Client: The target is a carrier domain-containing protein from Nitrobacter: MKDASKSEVELASLILGYLCEAAPDQAASLTVDAKILDVIDSFSFVEMFGFIEAERGAAIDLSKAGPQDLETVQSFARFLSRI

The starting minibinder is: SKKRRRAAAKKLLKFIKKAAENWFPEKEESFPNESGGFTKEDAQEMIDEIDEALDDPDTSTEEILDKLDELEDNFGSGNPNIDLHIKLIKDILR

Predicted complex (target, then binder):
Amino acid sequence: MKDASKSEVELASLILGYLCEAAPDQAASLTVDAKILDVIDSFSFVEMFGFIEAERGAAIDLSKAGPQDLETVQSFARFLSRI
Amino acid sequence: SKKRRRAAAKKLLKFIKKAAENWFPEKEESFPNESGGFTKEDAQEMIDEIDEALDDPDTSTEEILDKLDELEDNFGSGNPNIDLHIKLIKDILR
């Protein structure tokens, strides 16, 4: 039983919720496999990042994030669950 | 929106600066660094220049992108996490 996977699921839901509000015309097709930067641009991604920090009540350090970590909703949620 | 985009760019630039501080090429006592001359201090100086340029409305976006290209060639090369952040900043500013 893994506590980290529970936190990953919650983070994925938070990210999906943001993407659904930011791109309502795509909302029905969004899953955890969605490529974040295919849905929103880099500027909106930074705004989403700020939203996630506010929901967690703590700053998030992206300095160690690699390209694969930012690719999909699932990969970003998994990265965020480890930090 | 130029001001807001530059603010977003500065937020990501802070992560590049933090990554540069975790890169310790000055531990070169008996081990010459493999980069051949690009140092932690060089990276920090370039990052500070970009940070100042982002605050200066008289500095053109093209000039800032040129500085980011230089940082990408010297620090982002061989550092995929840094390269990612530089590319995101460049996309924000375009």

Consultant: All structures and rankings here are predictions, with no measured affinity behind them.

Client: The first step changes the binder's Phe15 to Tyr and Leu84 to Gln. Phe15, in helix 1, lies against target Phe49, Asp61, Leu62 and Ser63; Leu84, in helix 4, meets target Gly66, Pro67 and Leu70.

Consultant: It ranks far lower than the start, with no reliable binding pose. Both replacements add polarity to largely nonpolar contacts, so either could be responsible.

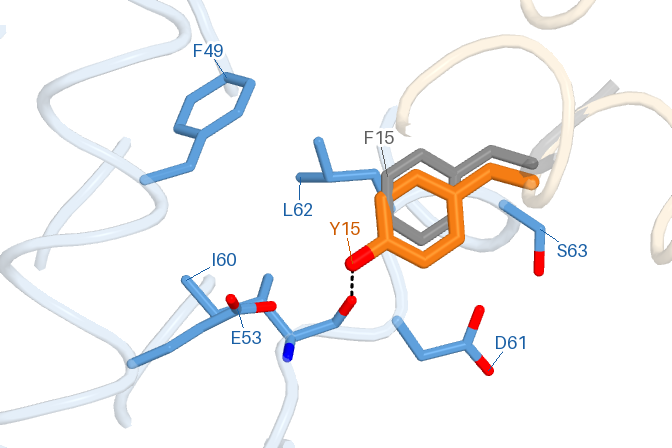
Phe15 to Tyr near target Phe49 and Leu62, with old side chains gray, new ones orange and target residues blue. Here and below, any dashes link polar atoms that lie close in one sampled model; only those that persist from model to model count as bonds in the text.

Client: What about Arg4 to Tyr, Asn22 to Leu and Ile92 to Val? Arg4 touches target Phe43 and pairs with Glu47, Asn22 has no lasting contact, and Ile92 rests on target Ser42 and Phe43.

Consultant: Far lower, and the placement is uncertain. Tyrosine cannot keep the salt bridge and valine has less reach; both may hurt.

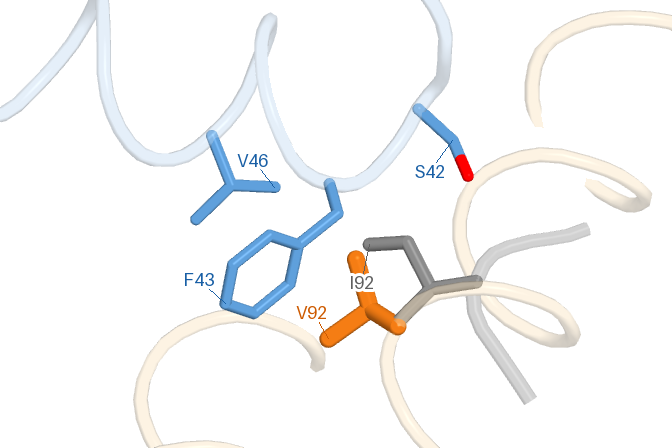
Ile92 to Val beside target Ser42, Phe43 and Val46.

Client: Next come Asn81 to Ala, Leu88 to Lys and Asp91 to Glu, all in helix 4. Asn81 hydrogen-bonds to the target's Lys64 backbone and touches Ala65. Leu88 grazes target Leu37, Ser42 and Leu70, and Asp91 hydrogen-bonds to that serine.

Consultant: The ranking drops steeply, and no convincing complex emerges. A charge near the target's leucines could be costly, as could disturbing the hydrogen bonds.

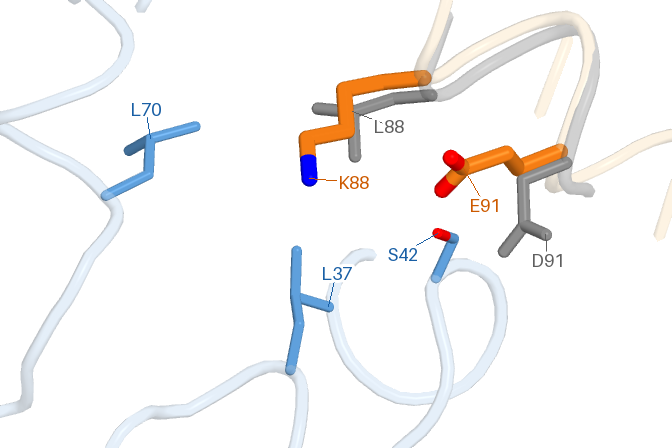
Leu88 to Lys and Asp91 to Glu, overlaid on the earlier pose near target Leu37, Ser42 and Leu70.

Client: And Asn81 to Leu with Ile92 to Met, beside target Lys64 and Phe43 respectively?

Consultant: That ranks far lower, without a dependable pose. Both new side chains are hydrophobic, so perhaps their shapes fit poorly.

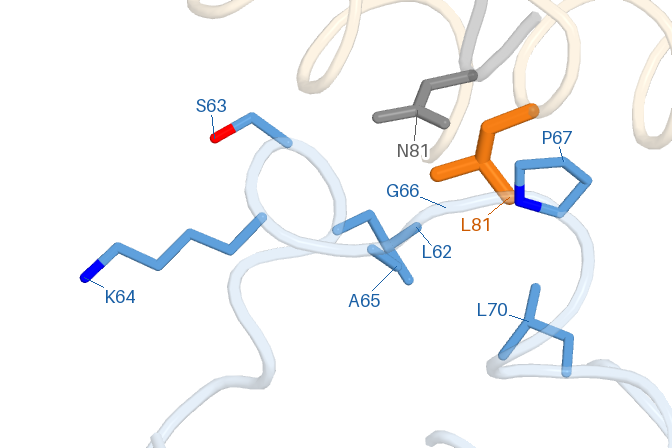
Asn81 to Leu near target Lys64 and Ala65.

Client: Suppose Ala8 goes to Ser and Leu84 to Phe. Ala8 nestles against target Phe43 and Val46, and Leu84 against Pro67 and Leu70.

Consultant: The start still ranks far higher, and this variant finds no clear pose. Serine's hydroxyl may suit that greasy patch badly, though the pair leaves the cause open.

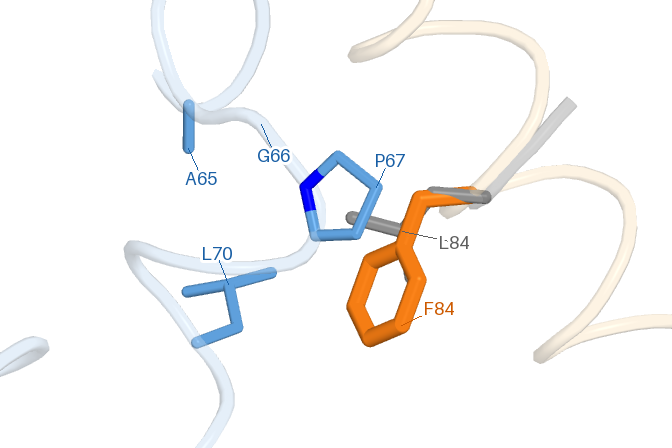
Leu84 to Phe near target Pro67 and Leu70.

Client: How does Phe15 to Tyr fare with Leu88 to Lys? The old residues sit by target Phe49 and, loosely, Leu37.

Consultant: It ranks far lower, with no trustworthy placement. Each replacement brings a polar group toward hydrophobic surface, but neither appears alone.

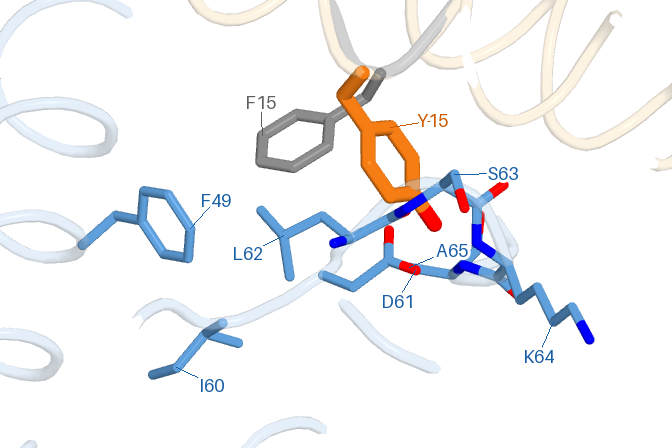
Phe15 to Tyr, overlaid on the earlier pose near target Phe49 and Leu62.

Client: Now take Arg5 to Lys, Lys11 to Arg and Leu84 to Tyr. Arg5 touches target Phe43, Lys11 lies on target Phe49 and pairs with Glu53, and Leu84 covers target Gly66, Pro67 and Leu70.

Consultant: This ranks higher and becomes the incumbent. Lys5 keeps target Phe43, while Arg11 keeps its partners and adds target Val46. Tyr84 rests on target Pro67 and Leu70 without Gly66, and Asn81 loses its hydrogen bond. Arginine's reach or a ring against proline may help, but the credit is shared.

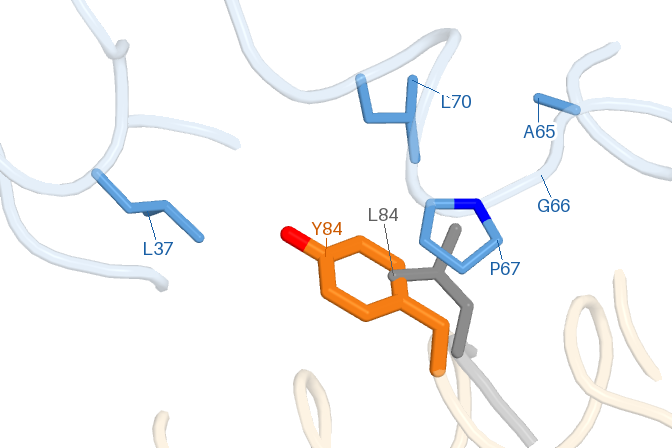
Leu84 to Tyr beside target Pro67 and Leu70.

Client: On that incumbent, consider Arg4 to Lys, Arg11 to Glu and Lys18 to Gln. The old residues form salt bridges with target Glu47, Glu53 and Asp61, respectively.

Consultant: The design falls far lower and has no credible pose. Glu11 would face a like charge and Gln18 is neutral, probably spoiling the match to this acidic surface.

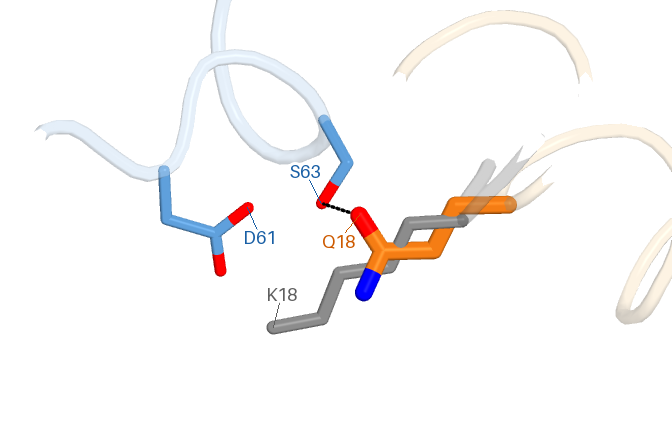
Lys18 to Gln near target Asp61 and Ser63.

Client: What of Phe15 to Met and Ala19 to Leu? Phe15 spans target Phe49 and the Asp61 to Ser63 loop, while Ala19 touches that serine.

Consultant: It ranks far lower. Met15 retains only target Leu62 and Ser63, and Leu19 still meets Ser63. Binder Lys18 and Asn81 lose packing, and binder His85 loses its hydrogen bond to the target's Leu62 backbone. The ring may help seat that whole loop.

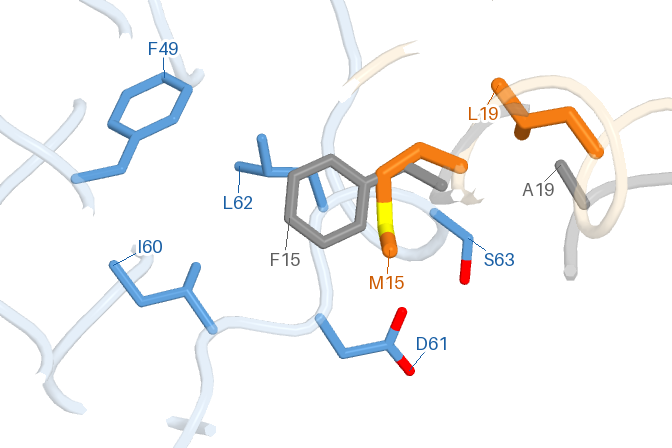
Phe15 to Met and Ala19 to Leu near target Phe49, Leu62 and Ser63.

Client: Then Ala7 to Arg, Lys17 to Arg and Tyr84 to Phe? Only Tyr84 has steady partners, target Pro67 and Leu70.

Consultant: It ranks about level, so the incumbent stays. Neither arginine engages the target, and Phe84 keeps the same contacts, suggesting the hydroxyl is dispensable. That casts suspicion on Ala8 to Ser in the earlier step with Phe84, although the background differs.

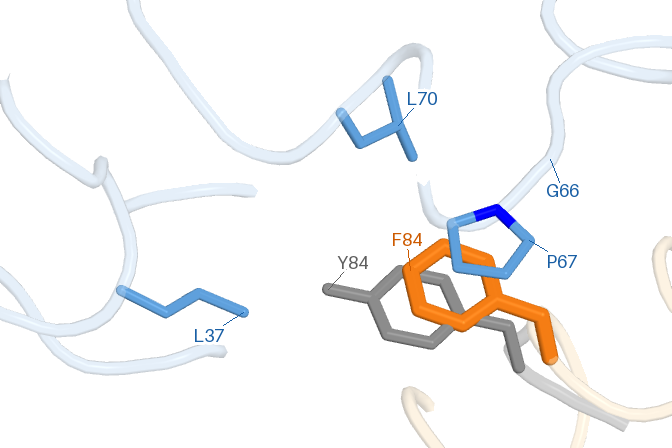
Tyr84 to Phe beside target Pro67 and Leu70.

Client: Another step has Phe15 to Trp and Pro80 to Ile. Phe15 sits between target Phe49 and Leu62; Pro80 just brushes target Pro67.

Consultant: This one ranks lower. Trp15 keeps the old contacts and adds target Ile60, including a backbone hydrogen bond. Ile80 settles against target Pro67, but Arg11 loses target Val46. The larger ring may displace its neighbor, or losing proline may alter helix 4.

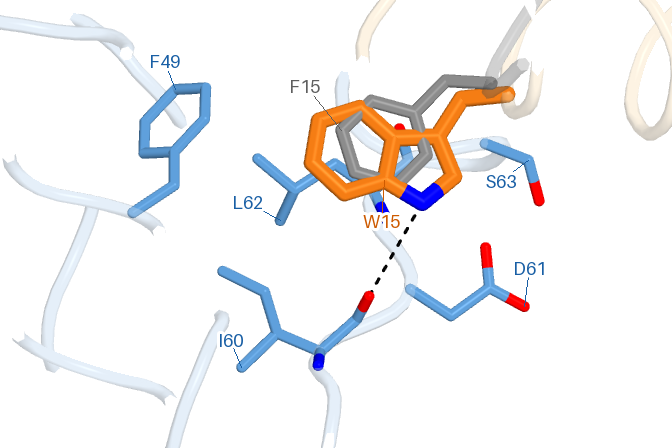
Phe15 to Trp near target Phe49 and Ile60.

Client: How about Tyr84 to Lys and Ile92 to Tyr? Tyr84 lies on target Pro67 and Leu70, and Ile92 on target Ser42, Phe43 and Val46.

Consultant: They rank far lower, leaving the pose in doubt. Lysine brings charge to a nonpolar patch, and tyrosine may be too bulky for isoleucine's place.

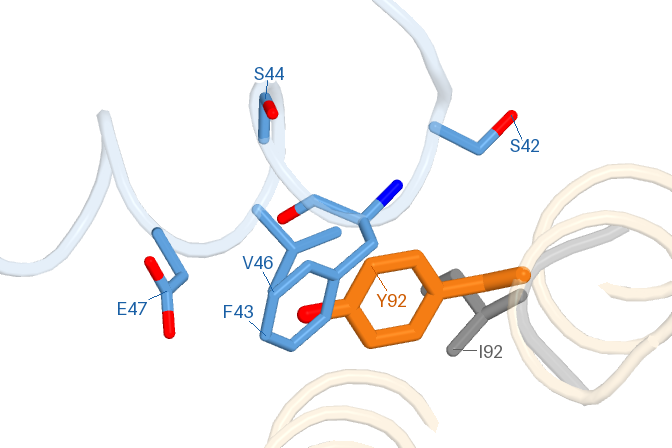
Ile92 to Tyr, overlaid on the earlier pose near target Ser42, Phe43 and Val46.

Client: And Phe15 to Leu with Lys18 to Tyr? Both old residues touch target Asp61 and Ser63, the lysine forming a salt bridge with Asp61.

Consultant: The incumbent ranks far higher, and the variant has no settled placement. Losing the ring at 15, the charge at 18, or both could explain it.

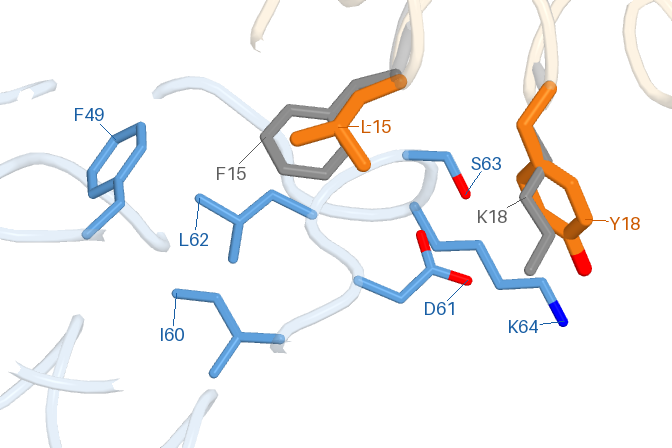
Phe15 to Leu and Lys18 to Tyr, overlaid on the earlier pose near target Phe49 and Asp61.

Client: What happens with Ser30 to Ala, in helix 1, and Arg94 to Gln, at the binder's tail? Neither has a steady target contact.

Consultant: The pair ranks higher, and both are carried forward. The new residues also stay clear of the target, while Asn81 regains its hydrogen bond to the target's Lys64 backbone. Any effect is presumably indirect; the contacts do not show how it arises.

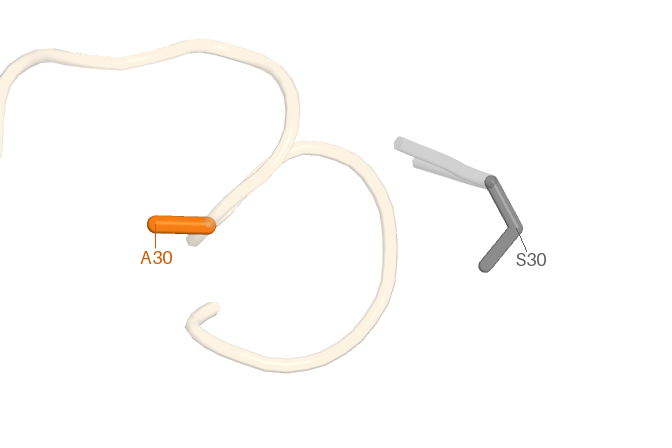
Ser30 to Ala, with the old binder overlaid on the new pose and no target residue close enough to draw.

Client: Take Arg4 to Lys, Phe15 to Val and Asn81 to Pro. Arg4 pairs with target Glu47, Phe15 reaches target Phe49 and the nearby loop, and Asn81 bonds to target Lys64 while touching Ala65 and Gly66.

Consultant: The result ranks lower. Lys4 keeps target Phe43 but lacks the salt bridge, Val15 reaches only target Leu62 and Ser63, and Pro81 lies against target Lys64 and Ala65. Ala19 gains contact with target Ser63, but His85 loses its hydrogen bond. That loss also accompanies Met15, hinting that the ring supports it.

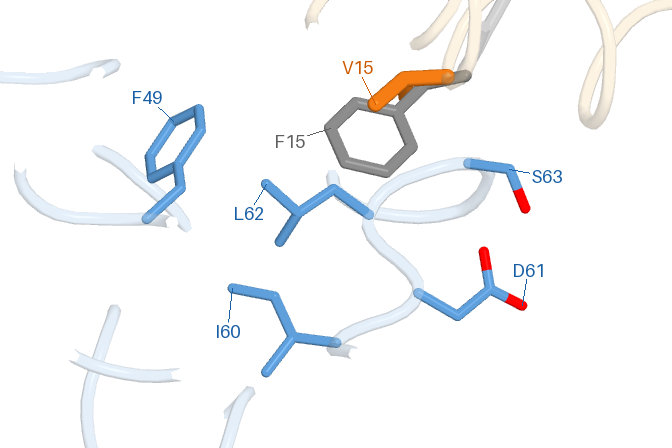
Phe15 to Val near target Phe49, Leu62 and Ser63.

Client: And Thr61 to Asn with Asn81 to Ile? Binder Thr61, in helix 3, has no lasting contact; Asn81 has that backbone bond to target Lys64 and touches Ala65 and Gly66.

Consultant: It ranks higher and takes over as the incumbent. Binder Asn61 stays off the target, and Ile81 trades the hydrogen bond for packing on target Lys64 and Ala65. Ala19 meets target Ser63, while Asp91 loses packing on target Ser42 but keeps its hydrogen bond. Isoleucine may suit this loop, though neither replacement is isolated.

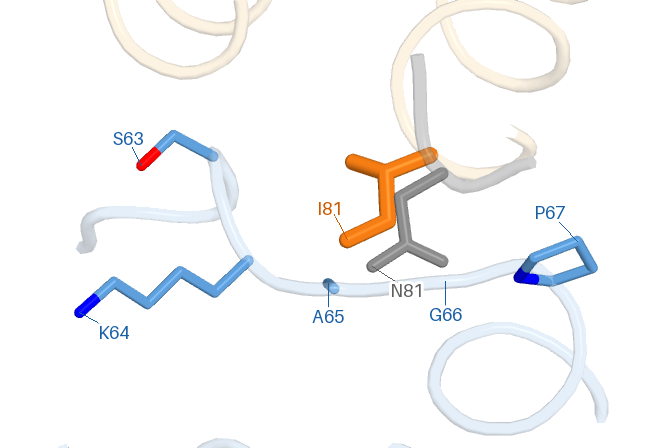
Asn81 to Ile beside target Lys64 and Ala65.

Client: Which design is best overall?

Consultant: This incumbent, which ranks far higher than the start and has a confidently predicted interface: SKKRKRAAAKRLLKFIKKAAENWFPEKEEAFPNESGGFTKEDAQEMIDEIDEALDDPDTSNEEILDKLDELEDNFGSGNPIIDYHIKLIKDILQ

It carries Arg5 to Lys, Lys11 to Arg, Ser30 to Ala, Thr61 to Asn, Asn81 to Ile, Leu84 to Tyr and Arg94 to Gln.

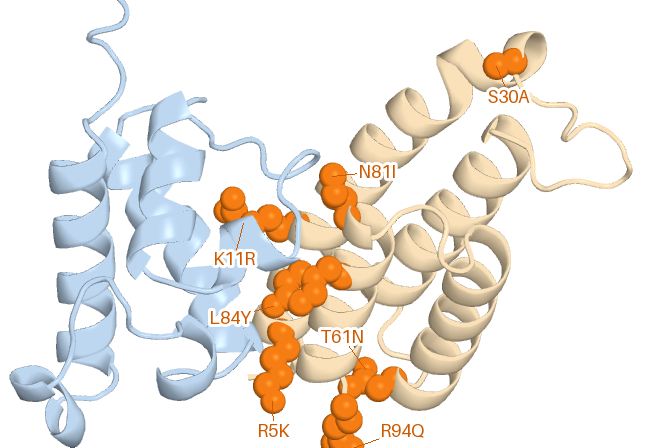
The final complex, with the target pale blue, the binder pale orange and side chains that differ from the start as orange spheres.

Client: So what does this target want from a binder?

Consultant: The predictions favor a hydrophobic center on helices 1 and 4. Binder Ala8, Leu12 and Ile92 cover the target's Phe43 and Val46 patch, and Phe15 spans target Phe49 and the Leu62 loop. Tyr or Phe at 84 suits target Pro67 and Leu70, with Ile81 against target Lys64 and Ala65.

Around that center, they favor positive Arg4, Arg11 and Lys18 facing target Glu47, Glu53 and Asp61. Binder His85 and Asp91 supply hydrogen bonds to the target's Leu62 backbone and Ser42.

They argue against replacing Phe15 or Ile92, giving up those salt bridges, or placing serine at 8, lysine at 88, or glutamine or lysine at 84. Since these replacements all come in combinations, each individual warning is an inference.